# Substitutions in a minibinder against a DUF192 domain-containing protein

The target is a DUF192 domain-containing protein from Bacillota.

Target sequence: MKMLKAYKGDELLVEEVENANHFVRRFMGLMYRKNMAENHGLLLTPCDEIHTFGMRFAIDTVALDRDNRVLFIDPAVPPHKVRKKVKNARKILELNAGTAEKLGINVGDVLAFK

Starting binder sequence: QVERLVRLFAKQLAESGEEFDEEMIDLLAEAFEDDPPAGKRLAVLYSESPNPRVRGAAQEVLAAEPGERRAALRRLIRALRQ

Here is the predicted structure of the unmutated complex.
Amino acid sequence: MKMLKAYKGDELLVEEVENANHFVRRFMGLMYRKNMAENHGLLLTPCDEIHTFGMRFAIDTVALDRDNRVLFIDPAVPPHKVRKKVKNARKILELNAGTAEKLGINVGDVLAFK
Amino acid sequence: QVERLVRLFAKQLAESGEEFDEEMIDLLAEAFEDDPPAGKRLAVLYSESPNPRVRGAAQEVLAAEPGERRAALRRLIRALRQ
């Protein structure tokens, strides 16, 4: 519904970011979707732990603290996993597998969503 | 991984103060029905609930015939909403 854009500084990184800020939306996430468009992402907030049950494709997960600083990147998480809670994470950005590397997203980067 | 999924669900539900409507109850029930090990583990977890409505609904999921499991899951999820 409401779509955000993700930035690093003035650089647009992700053009269409869904903001999953309701429990059911966060828990369902990308479950049962056939794919996600290349320039899309899903932002889970609040969130510090993810699962990929019901997923049909692998994703990158980018854990962010309350100031949108990248704490941890878990690339190409396959379906049917639950990943460990990330200390200090407040949000998780989910991207298609390989996208975090392609866009040059690194631990310590500060992102903006607007 | 199923046990971890169900415990994550329970954690996130407990941390939420948000209500969810019948459509969302249906979505969750369908998700747990479509992954029978997950649905069963959910019911096992909540069969130990101190809330008798939740406990009873969980026991109904465990006892349900396959054709009735979706409806039983809906009742369990509805009880958990409150």

All structures and effects on binding described here are computational predictions, not laboratory measurements.

## 1. Mutant E18N

The binder substitution E18N underperforms in silico against the starting design, which remains the template, meaning the best design so far. It replaces an acidic loop residue with a shorter, neutral amide. Neither sequence is placed reliably on the target, so contacts cannot explain the difference.

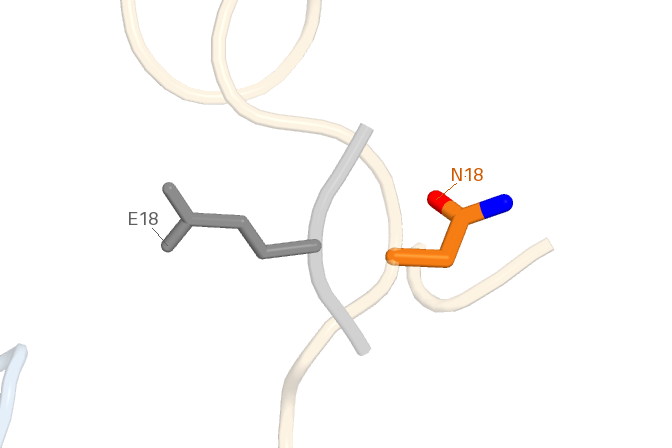
E18N with the old binder laid onto the new pose, old side chain in gray and new in orange; target residues, blue in other close-ups, are too distant to be drawn. In every panel, a dashed line is a polar contact in that particular model; the discussion ignores those that don't recur across predictions.

## 2. Mutant E18L

E18L is also expected to hurt binding. Leucine makes the same loop position hydrophobic, and the binder's placement is again uncertain. Both replacements remove a carboxylate, which suggests that the charge is useful here, and the template keeps its glutamate.

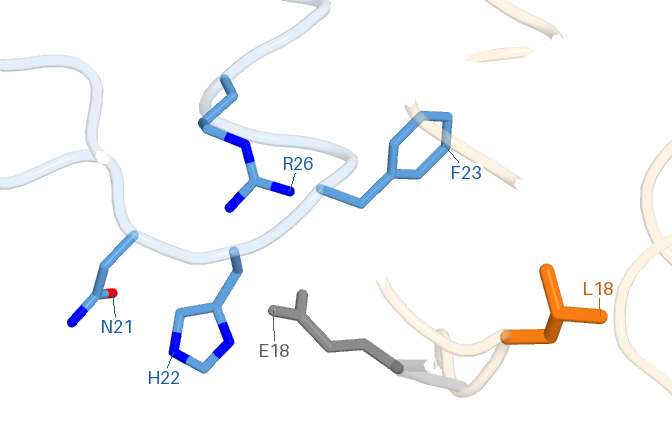
E18L with target N21, H22, F23 and R26.

## 3. Mutant K11R

K11R, in the binder's first helix, is predicted to boost binding greatly. Whereas the lysine version has no dependable placement, the mutant docks with R11 forming salt bridges to D48 and E49 in a target loop, despite the like charge of target K85 nearby.

Both side chains are positive, so the advantage probably lies in geometry. Arginine reaches slightly farther, and its flat guanidinium group can donate hydrogen bonds in several directions, which suits adjacent carboxylates. K11R enters the template.

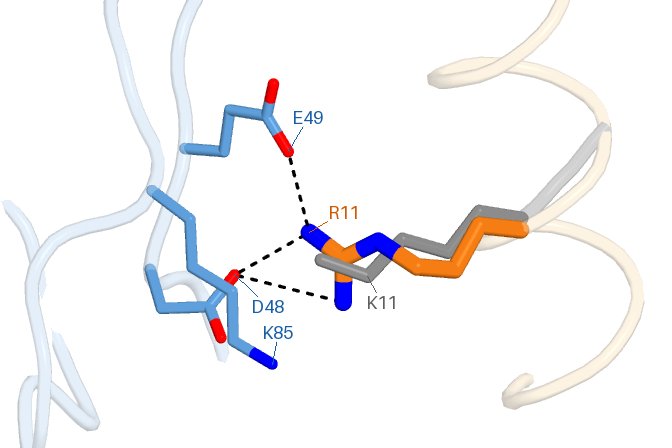
K11R with target D48, E49 and K85.

## 4. Mutant A31F

With A31F, in the second helix, the modelled interaction is essentially unchanged. Binder A31 rests against target M28, whereas the phenylalanine meets target F27, M31 and F53. A ring is a plausible partner for these nonpolar residues, but the exchange of contacts brings no net benefit in this template, and the substitution is not kept.

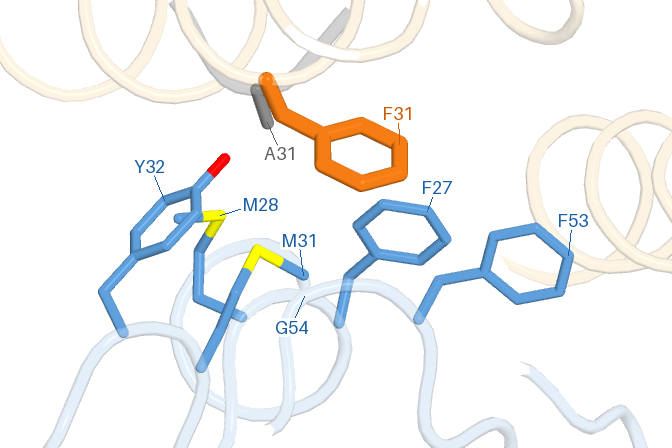
A31F with target F27, M28, M31, Y32, F53 and G54.

## 5. Mutant F20L

The predicted effect of F20L is neutral. In the loop between the binder's first two helices, F20 lies against target V24, while leucine only grazes target F23 and V24. The ring appears to offer little over a smaller hydrophobic group in this setting. The template retains F20.

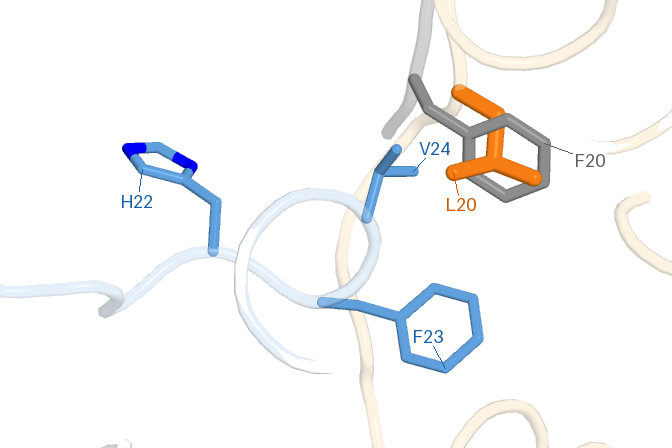
F20L with target H22, F23 and V24.

## 6. Mutant L5F/F32V

Together, L5F and F32V are predicted to diminish binding. Binder L5, in the first helix, sits among target F27, H51, F53 and V82, and phenylalanine keeps all of these except V82. In the second helix, binder F32 touches target F27, but valine finds no consistent partner.

New contacts from binder L28 to target F23 and from binder P36 to target F53 do not make up the difference. Either change in size could disturb the hydrophobic fit, and neither is adopted.

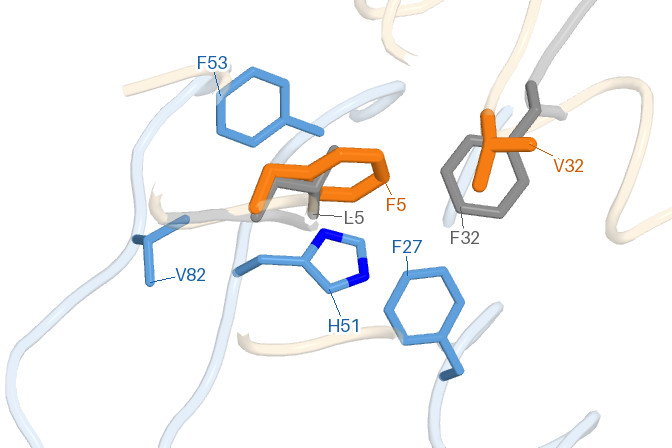
L5F and F32V with target F27, H51, F53 and V82.

## 7. Mutant L13F/E19P

The mutant carrying L13F and E19P underperforms severely in silico. In the template, L13 of the first helix contacts target F23, and the backbone of loop residue E19 hydrogen-bonds to target H22. The mutant cannot be positioned with confidence.

A bulkier residue 13 may crowd target F23, while proline restricts the loop backbone and lacks an amide hydrogen. The two effects cannot be separated, and the template stands.

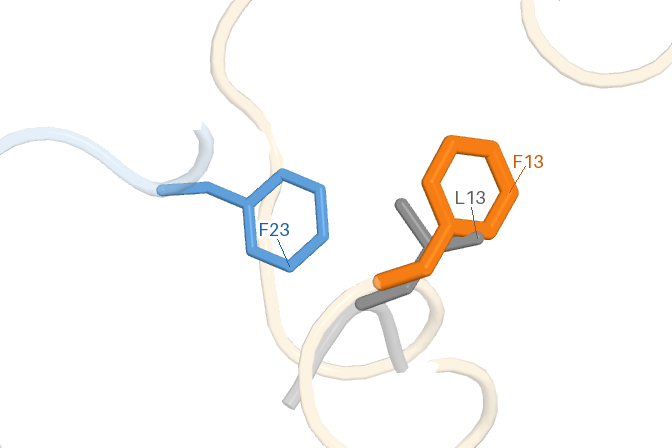
L13F with target F23.

## 8. Mutant L5P/D34E

The modelled interaction gets much weaker with L5P and D34E. The template's L5 is surrounded by target F27, H51, F53 and V82, whereas its D34, in the second helix, only brushes target Y32. No reliable binding mode remains in the mutant.

Proline is the likelier cause, since it removes a well-enclosed leucine and tends to distort helices, although D34E is not examined alone. Both substitutions are dropped.

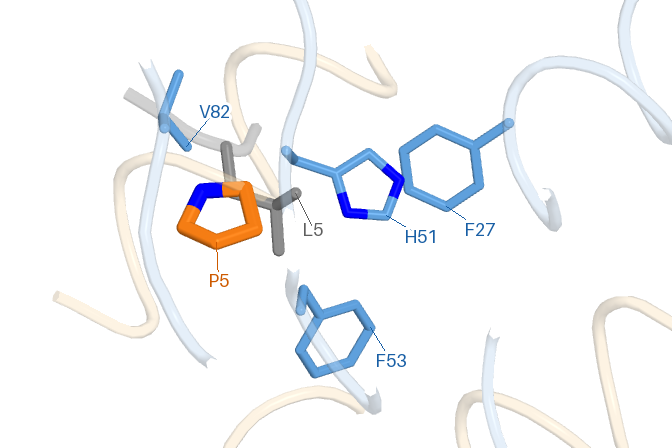
L5P with target F27, H51, F53 and V82.

## 9. Mutant E18H/M24L

Combining E18H with M24L has a strongly negative predicted effect. In the template, E18 lies against target H22 and F23, hydrogen-bonds to the backbone of F23 and forms a salt bridge with target R26. Binder M24, in the second helix, contacts target H22 and V24. The mutant's position on the target is unresolved.

Glutamate suits the start of this target helix, where backbone amides and an arginine both favor a negative charge that histidine cannot supply. Branched leucine may also fit less easily than flexible methionine. The template is unchanged.

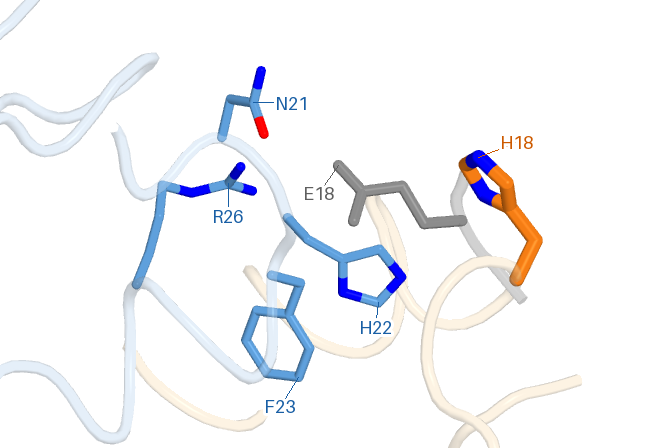
E18H, with the mutant laid onto the earlier design's pose, beside target N21, H22, F23 and R26.

## 10. Mutant M24G

M24G outperforms the template in silico by a wide margin. The methionine's contacts with target H22 and V24 shrink to a glancing touch between glycine and V24, while binder F20 gains contact with target F23.

Glycine usually destabilizes a helix, so the benefit plausibly comes from removing bulk, which may let the neighboring binder loop settle against the target. A side chain can touch the target and still be in the way. M24G joins K11R in the template.

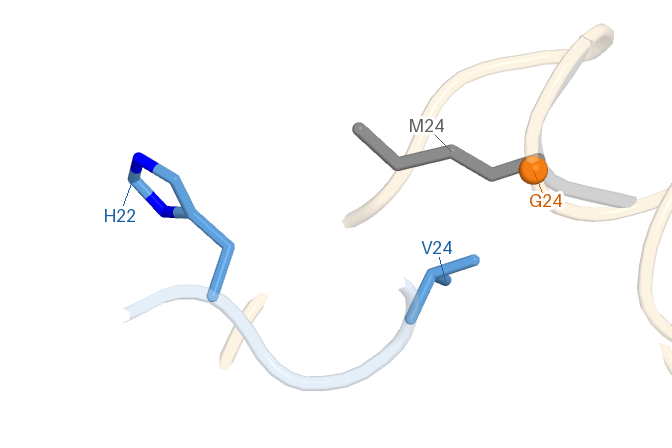
M24G with target H22 and V24.

## 11. Mutant R11Y/S16K

R11Y and S16K, both in the first helix, are together expected to hurt binding badly. The template's R11 pairs with target D48 and E49, and its S16 sits against target F23, but the mutant has no trustworthy docked arrangement.

Tyrosine cannot form those salt bridges, and lysine puts a long, charged chain where a small residue meets an aromatic ring. Either could contribute to the loss, and neither is carried forward.

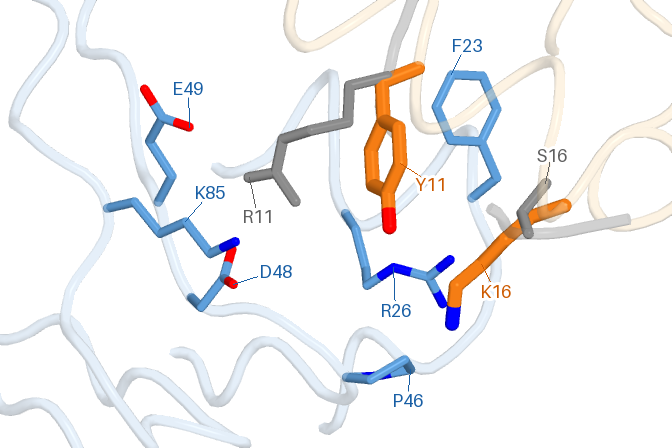
R11Y and S16K, with the mutant laid onto the earlier design's pose, beside target F23, R26, P46, D48, E49 and K85.

## 12. Mutant A31F/D34N

The modelled interaction gets stronger with A31F and D34N. Binder A31 touches target M28 and Y32, while phenylalanine reaches target F27, M31 and F53. The faint contact between binder D34 and target Y32 does not persist with asparagine. Binder L28 also loses contact with target V24, as does binder F32 with target F27.

A31F alone is neutral in mutant 4, where the ring has the same partners. The gain may therefore reflect the charge removed at position 34, the glycine now at position 24, or their interplay with the ring. Both substitutions pass into the template.

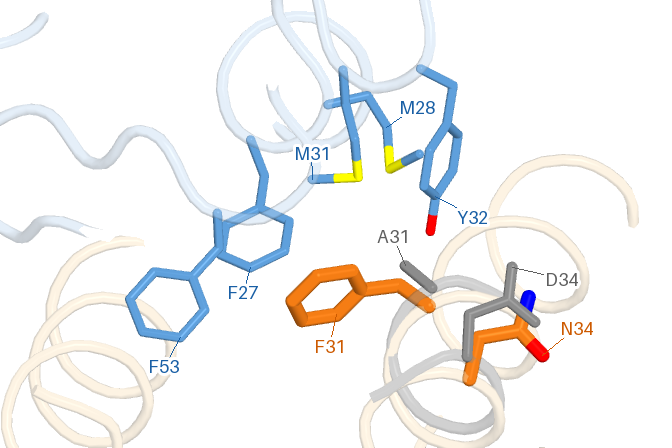
A31F and D34N with target F27, M28, M31, Y32 and F53.

## 13. Mutant Q12R

Q12R, in the first helix, is predicted to diminish binding. Like glutamine, arginine contacts target F23 and hydrogen-bonds to the backbone of target E49. However, binder L8 loses contact with target H51, and binder S16 with target F23.

These binder residues lie one helical turn to either side of position 12, suggesting that the longer side chain nudges the helix away from the target. Q12 stays.

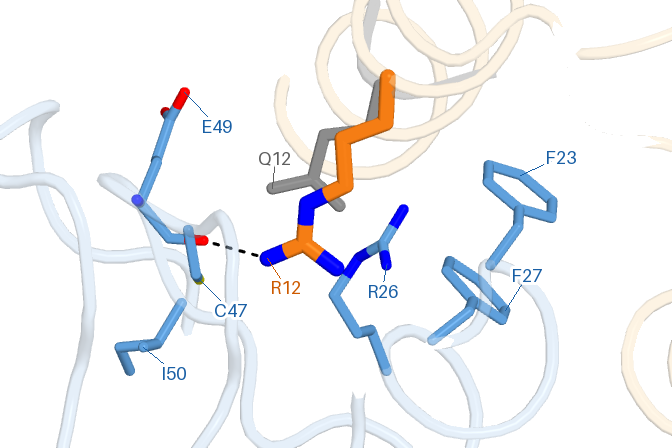
Q12R with target F23, R26, F27, C47, E49 and I50.

## 14. Mutant R4V

For R4V, the predicted effect is large and negative. Near the start of the first helix, binder R4 lies along target V82 and hydrogen-bonds to its backbone. Valine preserves the nonpolar contact but has no side-chain donor. The missing hydrogen bond is the probable cause, perhaps compounded by valine's low helix propensity, and the template keeps R4.

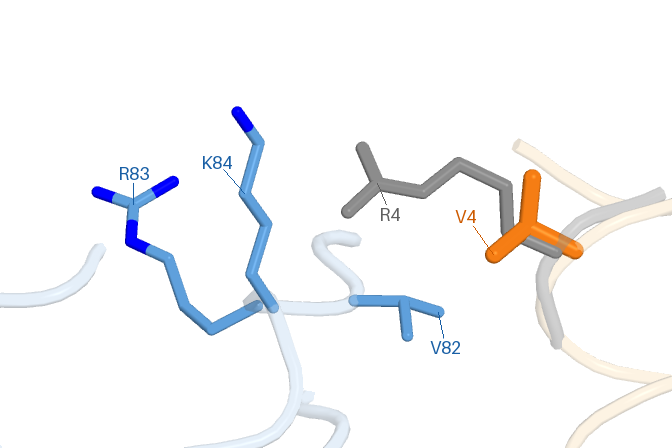
R4V with target V82, R83 and K84.

## 15. Mutant L5F

On its own, L5F greatly underperforms the template in silico. Phenylalanine has the same partners as leucine, target F27, H51, F53 and V82, but binder F31 no longer touches target F27.

The larger ring may compete for room within this hydrophobic cluster. A site that fits leucine better would also be consistent with mutant 6, so an aromatic neighborhood need not call for another aromatic residue. L5 is retained.

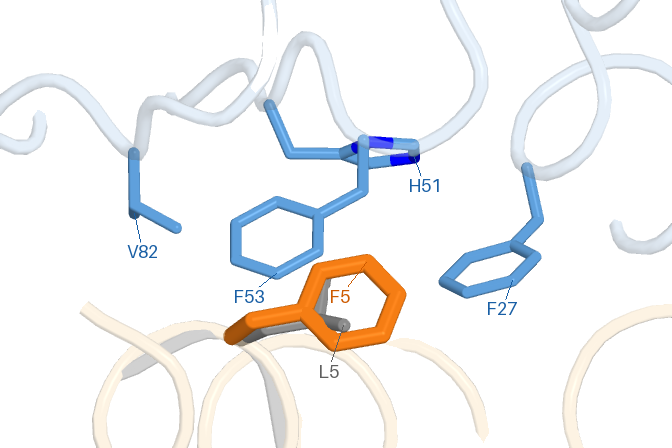
L5F with target F27, H51, F53 and V82.

## 16. Mutant F9L

F9L, in the first helix, is expected to hurt binding considerably. Both side chains contact target F23 and F27, but in the mutant binder Q12 loses its hydrogen bond to the backbone of target E49.

Phenylalanine probably meets the target's rings more fully than leucine does, and may hold the helix at the spacing that Q12 needs. The substitution is not adopted.

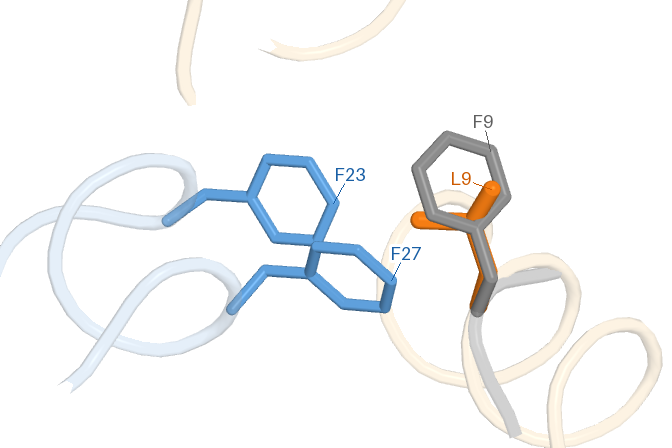
F9L with target F23 and F27.

## 17. Mutant F31L

F31L makes the modelled interaction much weaker. Leucine still touches target F27 and M31 but falls short of target F53, and binder L28 loses its contact with target F27.

In this template, the reach and flat surface of phenylalanine appear to matter beyond simple hydrophobicity. The comparison is with leucine, so it does not establish how much of the gain in mutant 12 comes from A31F. F31 remains.

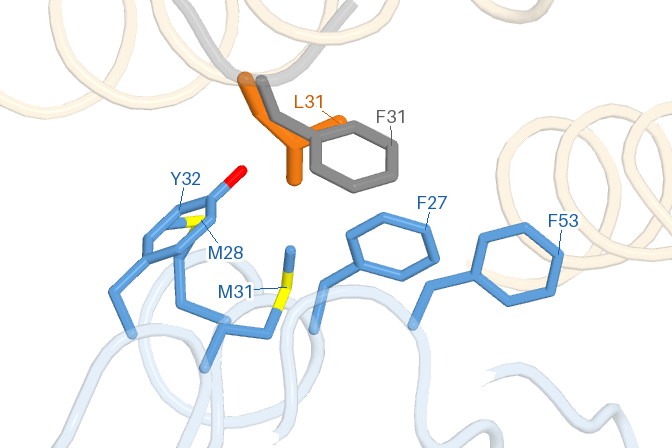
F31L with target F27, M28, M31, Y32 and F53.

## Final design and target preferences

The best design overall is mutant 12, which carries K11R, M24G, A31F and D34N. It far outperforms the starting design in silico, and its interface is predicted with confidence.

Final binder sequence: QVERLVRLFARQLAESGEEFDEEGIDLLAEFFENDPPAGKRLAVLYSESPNPRVRGAAQEVLAAEPGERRAALRRLIRALRQ

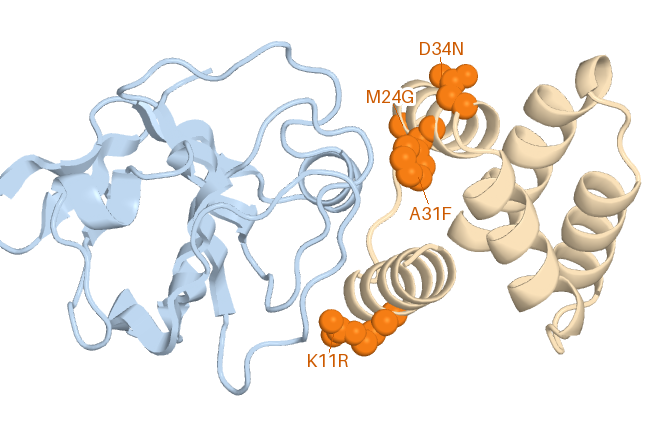
The final complex, with the target in pale blue, the binder in pale orange and the side chains that differ from the start as orange spheres.

The predictions favor a binder that covers the hydrophobic surface around target F23, F27 and F53 with side chains of closely matched size. On the binder, that means leucine at position 5 and phenylalanine at positions 9 and 31, although the benefit of the latter ring appears to depend on the surrounding sequence. Binder V2, L8, L13, S16, F20, L27 and L28 extend this surface, and position 20 tolerates leucine in the template where it is tried.

Around this patch, the predictions favor specific polar anchors. Binder R11 pairs with target D48 and E49, and binder E18 engages target R26 and the backbone of F23. Binder R4 and Q12 hydrogen-bond to the backbones of target V82 and E49, respectively. At binder position 24, facing target V24, glycine is strongly preferred to methionine.

The single substitutions to avoid, by these predictions, are those that enlarge binder L5 or Q12, reduce F9 or F31 to leucine, or remove the charged groups of R4 or E18. Proline at binder position 5 or 19 and tyrosine at position 11 also look unfavorable, though each appears only alongside another substitution.